# Side-chain swaps in a nanobody against a sulfur carrier protein

The target is the molybdopterin synthase sulfur carrier subunit from Pseudomonadota.

Target sequence: MITVLYFARLKESLNYSTEEIDLPADVNTIALLKLHLAKRGEAWANLFNGQQTIRAAINHALVENNAAIKNGDEVAFFPPVTGG

Starting nanobody (VHH), numbered sequentially rather than by an antibody scheme: EVQLVESGGGLVQPGGSLTLSCAASGFTFSINNMAWYRQAPGKKRELVAGITRGGSTDYMDSVKGRFTISRDNAKNSVYLQMNSLRAEDTAVYYCATSSFDDVRALRYPELFSLWGQGTLVTVSS

A model of the two together, with the target as the first chain:
Amino acid sequence: MITVLYFARLKESLNYSTEEIDLPADVNTIALLKLHLAKRGEAWANLFNGQQTIRAAINHALVENNAAIKNGDEVAFFPPVTGG
Amino acid sequence: EVQLVESGGGLVQPGGSLTLSCAASGFTFSINNMAWYRQAPGKKRELVAGITRGGSTDYMDSVKGRFTISRDNAKNSVYLQMNSLRAEDTAVYYCATSSFDDVRALRYPELFSLWGQGTLVTVSS
């Protein structure tokens, strides 16, 4: 089981701020998690299908799409922050 | 001009105290979350303490009970009271702001859109 956080426009578009997910054993990277989430519906696909840059962090550390996820991890998704 | 300006850093002996201040200008301070991050040489920038617009706080474990974050919306300022200082607290301390409405966002430095220049705190005998 992992905890997933959605920030900024992700939170608004999905109407979710956080959830706990039991992932299939073969959904074990950020890239695979994004694809898993994209299957939920149109709003999810729009965010996670590769058309948009969505950053990820595992346990507060920024990671790339190939990063491994383990049971008990906190995964955060957010858009790139634009500077002023 | 939109900016955050830190002050109050300096050299202090172990066990001593400092108060850091961060003055904000050019944006609506009262609706923003504020945080203090620090970065020691060769280390990643890490959260020290954060405070949401509603007053909820978050602290890194190593500073709990020693540091207190507070804000004064009338003065557009956030403060960090640092007590019982240790050599490991030596770092450049940065003030930062975010408009995200979630206390957990305080732990993700990528979500902060404006950062101060930093103030150096050195804890040394």

Every structure and every effect on binding described here is computed from a prediction of the interface, and none is measured.

1. The first candidate, Y108S in the nanobody's CDR3 loop, is predicted to impair binding severely. In the starting design, Y108 lies against the target's L5, F7, A57, H60 and A76, a mostly nonpolar patch formed largely by strands, and hydrogen bonds to target E74. Serine keeps a hydroxyl but has neither the ring nor the reach, which probably leaves that patch uncovered. The candidate cannot be placed reliably on the target, so the starting sequence remains the working design.

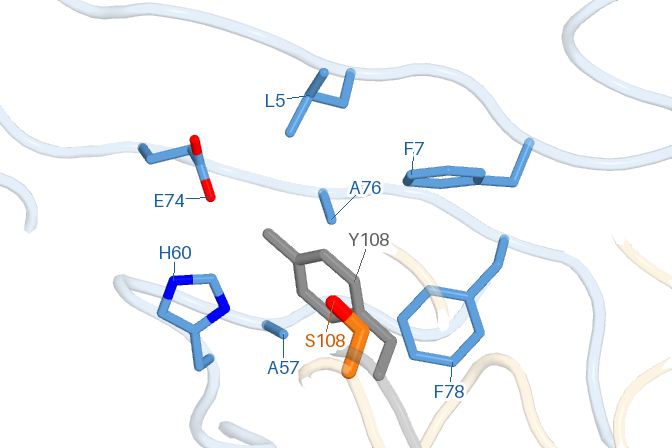
Y108S beside target L5, F7, A57, H60, E74 and A76, with the old side chain in gray, the new one in orange and target residues in blue. Here and below, any dashes link polar atoms that lie close in one sampled model; the discussion ignores those that don't recur across predictions.

2. Two CDR3 swaps, E110A and S113N, are together predicted to improve binding greatly. A110 touches target L62 and F78 just as the glutamate does, and N113 rests against target V81, which the serine only grazes. Elsewhere in the loop, F100 picks up target F7, D102 forms a salt bridge with target K11, and R104 hydrogen bonds to the backbone of target Y6, while A105 loses its contact with F7. Taking a charge away from two hydrophobic side chains may help, as may the longer reach of asparagine, but the two effects cannot be separated. Both swaps enter the working design.

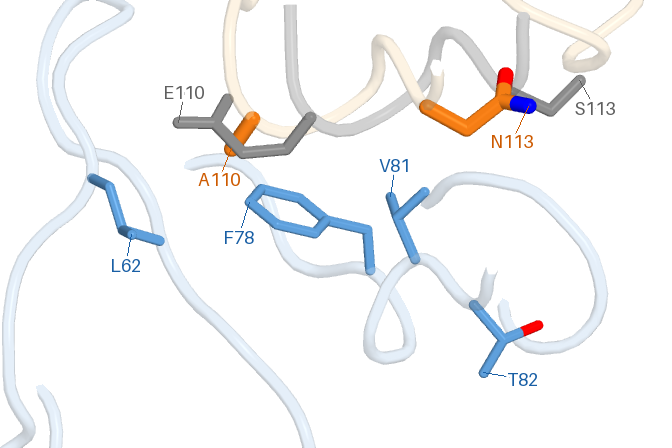
E110A and S113N with target L62, F78, V81 and T82.

3. Pairing R104L with L111F, both in CDR3, is predicted to impair binding sharply. R104 contacts target L5, F7 and S17 and hydrogen bonds to the backbone of target Y6 and S17, although its positive charge sits near that of target K11. Leucine keeps only the contacts with L5 and F7. At binder position 111, phenylalanine retains target F7 and F78 and adds V81, and the binder's A105 regains F7. The lost hydrogen bonds are a plausible cost, but either swap could be responsible, and neither is kept.

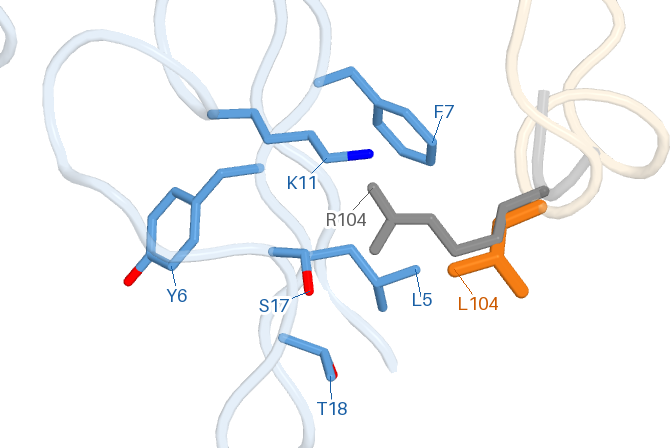
R104L with target L5, Y6, F7, K11 and S17.

4. With Y108G, the prediction is again a severe impairment of binding. The working design's tyrosine covers target F7, A57, H60 and A76 and bonds to target E74. Glycine has no side chain to do either job, and it may also make CDR3 more flexible. No dependable bound arrangement emerges, so there are no new contacts to interpret, and Y108 stays.

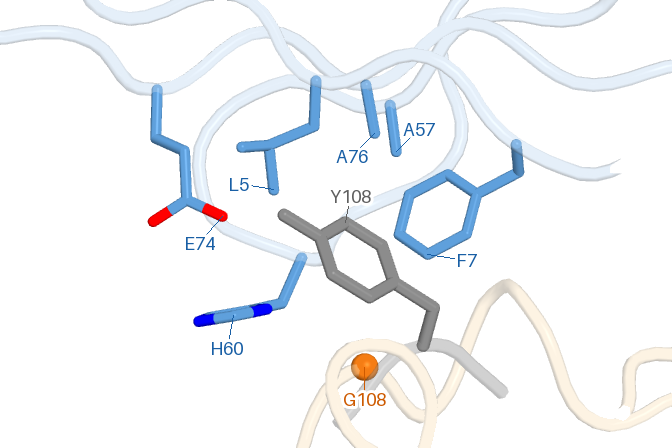
Y108G with target L5, F7, A57, H60, E74 and A76.

5. The candidate carrying F100Y and Y108N is predicted to impair binding. In CDR3, F100 touches target F7, A8 and V81. Tyrosine there gives up F7, adds target F78 and P79, and hydrogen bonds to the P79 backbone. Meanwhile, N108 keeps only target H60 among the partners of Y108. The binder's R104 loses target L5, A110 loses target F78, and R107 exchanges its packing against H60 for a hydrogen bond from its own backbone. The losses around position 108 probably outweigh any gain at 100, though F100Y is not tested alone. The working design is unchanged.

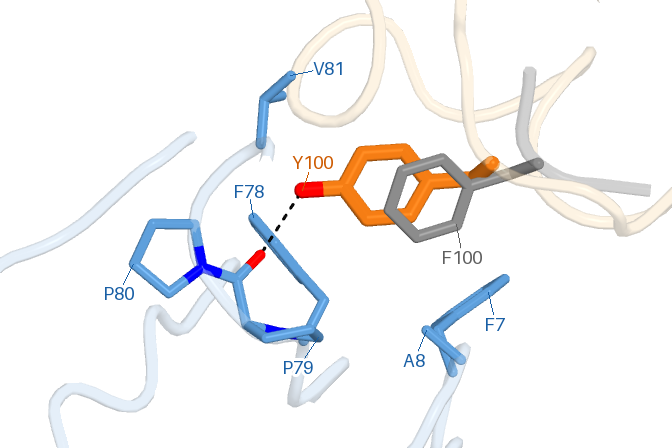
F100Y with target F7, A8, F78, P79 and V81.

6. The swap Y108R is predicted to impair binding heavily. Arginine is long and could in principle pair with target E74, the tyrosine's hydrogen-bond partner. It also brings a flexible, charged group to the place where an aromatic ring meets target F7, A57 and A76, which is likely a poor match. The candidate has no trustworthy placement against which to check this reasoning, and it is set aside.

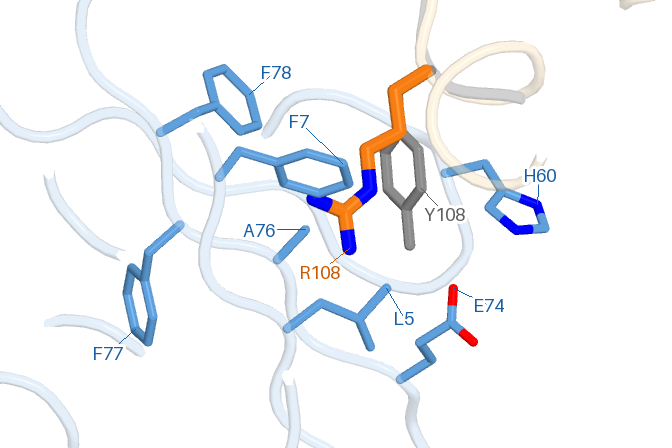
Y108R, laid onto the earlier design's pose, with target L5, F7, H60, E74, A76 and F78.

7. Y108F, which removes only the hydroxyl, is predicted to impair binding. The ring still lies against target F7, A57, H60 and A76 and now touches L5 too, but the hydrogen bond to target E74 is gone. The penalty is smaller than for serine, glycine or arginine. This suggests that tyrosine does two jobs: its ring seats the loop, and its hydroxyl adds a useful polar link. The working design keeps Y108.

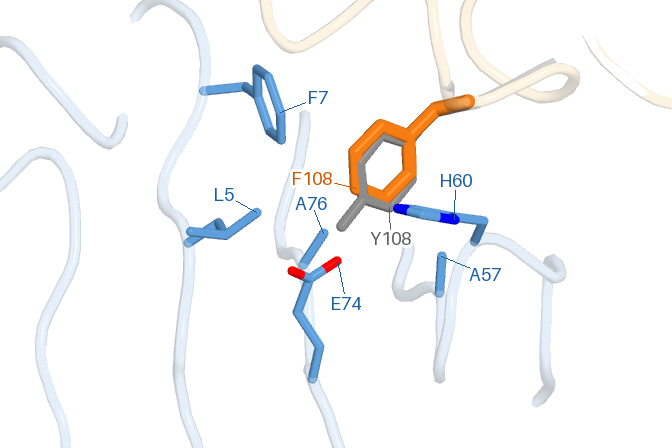
Y108F with target L5, F7, A57, H60, E74 and A76.

8. With L111M, binding is predicted to improve. Methionine touches the same target residues as leucine, F7 and F78. The new contacts appear elsewhere in CDR3, where F100 gains target F78 and A105 regains target F7. An unbranched, flexible side chain may fit these aromatic rings more comfortably and let the neighboring residues settle, and methionine's polarizable sulfur generally suits aromatic partners. M111 joins the working design.

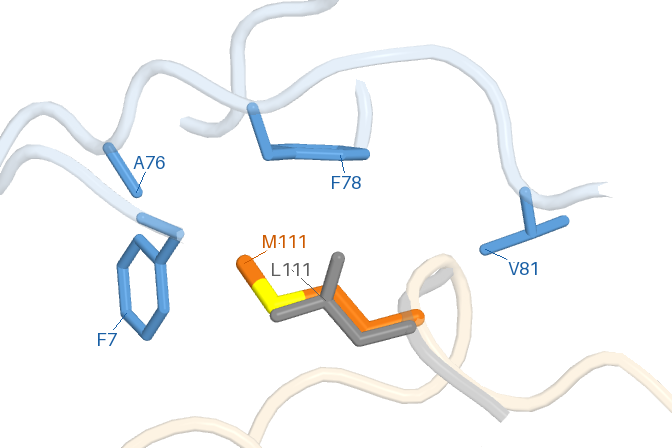
L111M with target F7, A76, F78 and V81.

9. R104A is predicted to impair binding. Alanine still touches target F7, but it loses target L5 and the hydrogen bonds to the backbone of target Y6 and S17. It also removes the positive charge near target K11, which should be a relief in itself. The arginine's interactions therefore seem to be worth more than that repulsion costs, and R104 is retained.

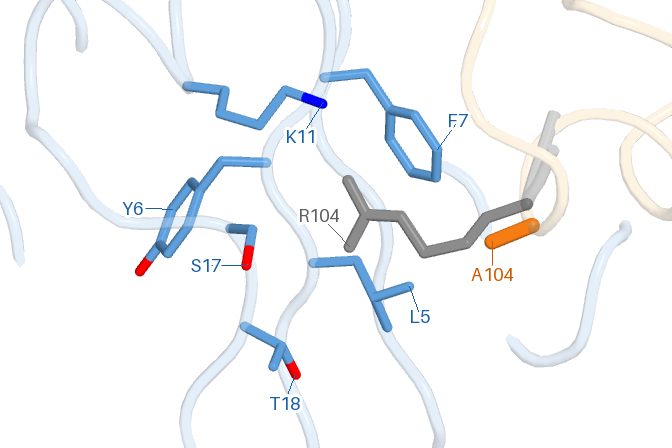
R104A with target L5, Y6, F7, K11 and S17.

10. Combining F100M with Y108N is predicted to impair binding greatly. In the working design, F100 spans target F7, F78, P79 and V81, whereas methionine reaches only F7. N108 again holds only target H60. The binder's R107 loses H60 and A110 loses F78, although N113 gains target T82. Removing both aromatic rings appears to thin the interface in two places at once, with the share of each swap unknown. Neither is carried forward.

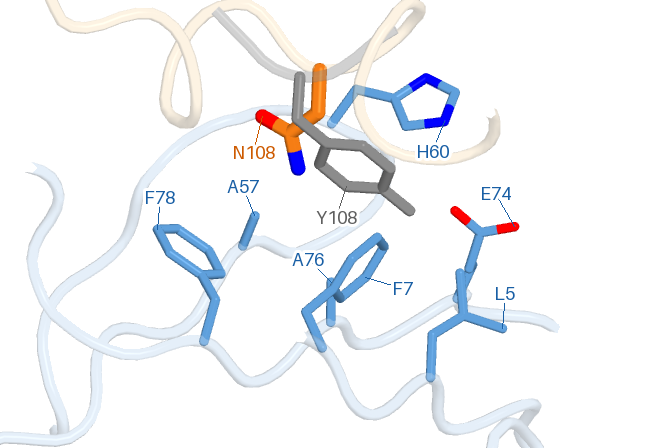
Y108N with target F7, A57, H60, E74 and A76.

11. For R104Y, the prediction is a large impairment of binding. Like alanine, tyrosine keeps target F7 while losing target L5 and the backbone hydrogen bonds to Y6 and S17. Bulk alone thus seems unable to replace arginine, whose flexible chain ends in several hydrogen-bond donors. The contacts do not explain why tyrosine fares worse than alanine. The arginine stays.

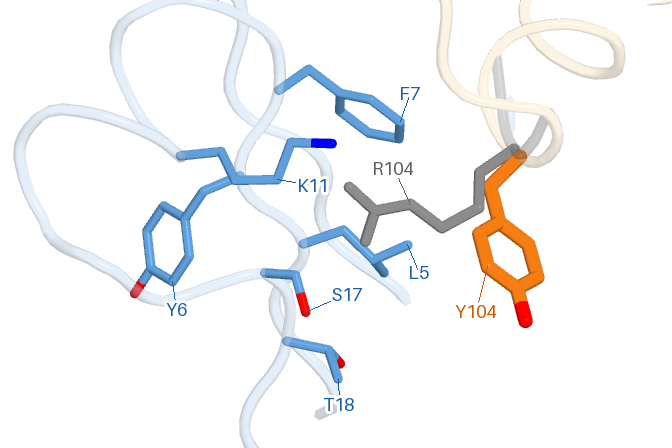
R104Y with target L5, Y6, F7, K11 and S17.

12. Enlarging the ring with Y108W is predicted to impair binding. Tryptophan keeps target A57, H60 and A76, but it loses F7 and rests against E74 without hydrogen bonding to it. The binder's F100 also comes away from target F7, and R107 from target H60. As with phenylalanine, an aromatic ring seems to preserve part of the fit without reproducing tyrosine's shape and hydroxyl together. The swap is dropped.

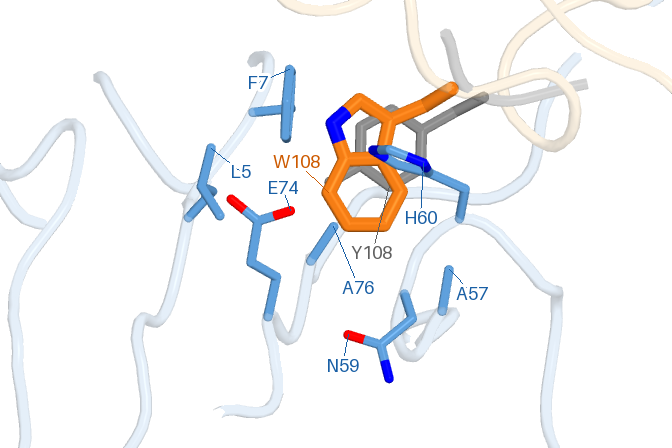
Y108W with target F7, A57, H60, E74 and A76.

13. The M111F candidate is predicted to impair binding. Phenylalanine keeps target F7 and F78 and extends to V81, but the binder's F100 loses target F78, P79 and V81. The rigid ring may be crowding F100 off a surface that the two positions share. A swap can gain a contact of its own while costing a neighbor more, so the whole loop needs inspecting. The working design keeps M111.

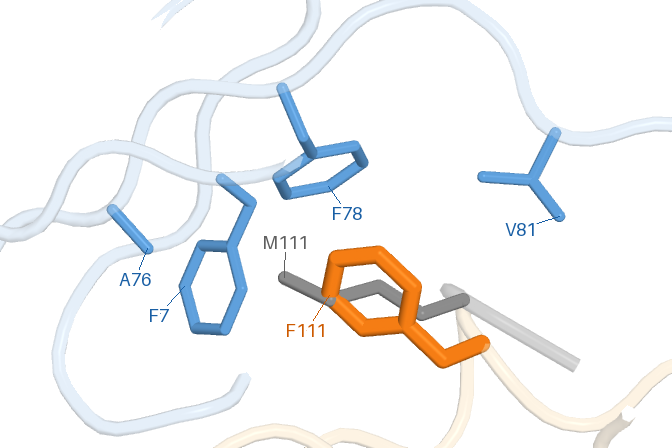
M111F with target F7, A76, F78 and V81.

14. Made together in CDR3, R107Y and A110V are predicted to impair binding. Each position keeps its partners: Y107 lies against target H60, and V110 against target L62 and F78. The only loss is the contact between the binder's F100 and target F7. A branched valine or a new ring might shift the loop, but the contacts give no clear explanation and single out neither swap. R107 and A110 remain.

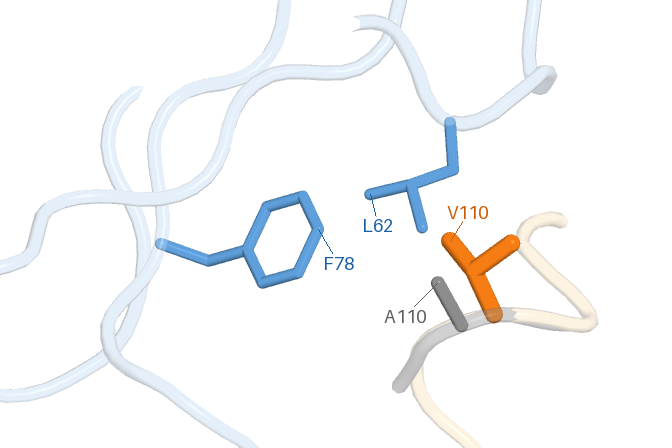
A110V with target L62 and F78.

15. F29D, in the nanobody's CDR1 loop, is predicted to improve binding. Neither phenylalanine nor aspartate makes a lasting contact with the target from this position. The binder's F100 loses target F7, as it does in the previous candidate with the opposite outcome, so the contacts do not account for the gain. An indirect effect on loop shape is possible, but that is conjecture. D29 is taken into the working design.

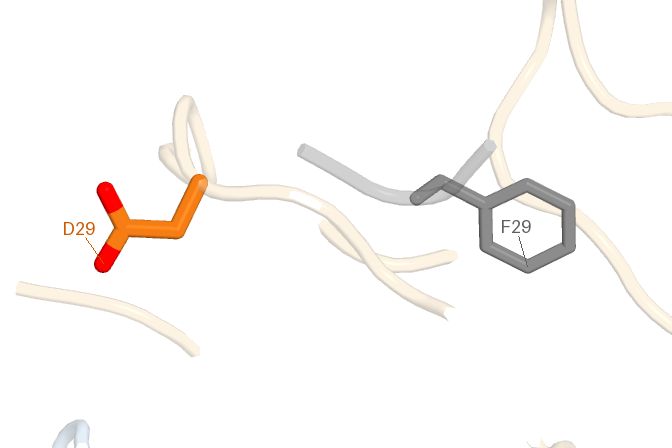
F29D, with the old binder laid onto the new pose and no target residue close enough to be drawn.

16. S99T, in CDR3, is predicted to leave binding essentially unchanged. Serine only brushes target V81 and T82, and threonine does the same. Its extra methyl group apparently finds little to engage at this edge of the interface, and the working design keeps S99.

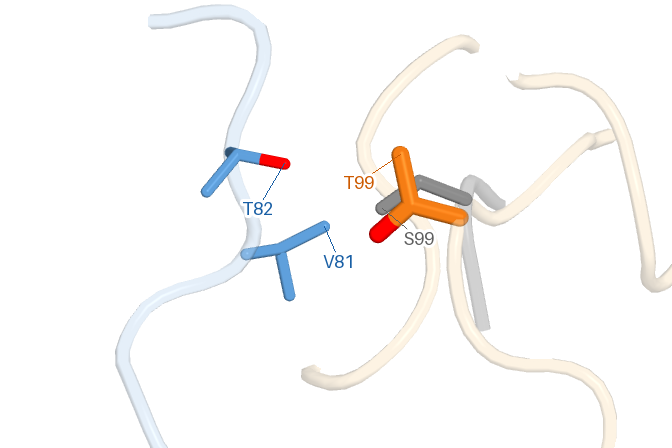
S99T with target V81 and T82.

The best design overall is candidate 15, which carries F29D, E110A, L111M and S113N. It is predicted to bind far better than the starting nanobody, and its interface is modelled with confidence.

Final sequence: EVQLVESGGGLVQPGGSLTLSCAASGFTDSINNMAWYRQAPGKKRELVAGITRGGSTDYMDSVKGRFTISRDNAKNSVYLQMNSLRAEDTAVYYCATSSFDDVRALRYPAMFNLWGQGTLVTVSS

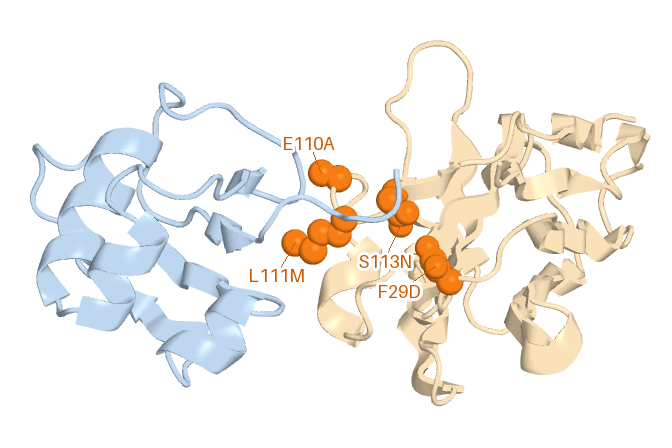
The whole final complex, with the target in pale blue, the binder in pale orange and the side chains that differ from the start as orange spheres.

The predictions favor a binder whose CDR3 covers the target's hydrophobic surface around F7 and F78 and adds polar links around it. Binder position 108 calls for tyrosine, with its ring on target L5, F7, A57, H60 and A76 and a hydrogen bond to E74. Position 104 favors arginine, which bonds to the backbone of target Y6 and S17 despite the nearby K11. That lysine forms a salt bridge with the binder's D102.

Methionine is the preferred residue among those tried at binder position 111, against target F7 and F78, where it appears to leave room for F100 to cover target A8, F78, P79 and V81. A small, uncharged A110 and a polar N113 are favored as a pair, the first on target L62 and F78, the second on target V81 and bonded to the T82 backbone. The binder's A105 and R107 complete the interface at target F7 and H60, respectively. Aspartate is favored at binder position 29, for reasons the contacts do not reveal.

The predictions argue against replacing the binder's Y108, especially with a nonaromatic residue, against giving up the hydrogen bonds of R104, and against phenylalanine at 111. F100Y, F100M, R107Y and A110V call for caution too, although each is disfavored only in combination with another swap.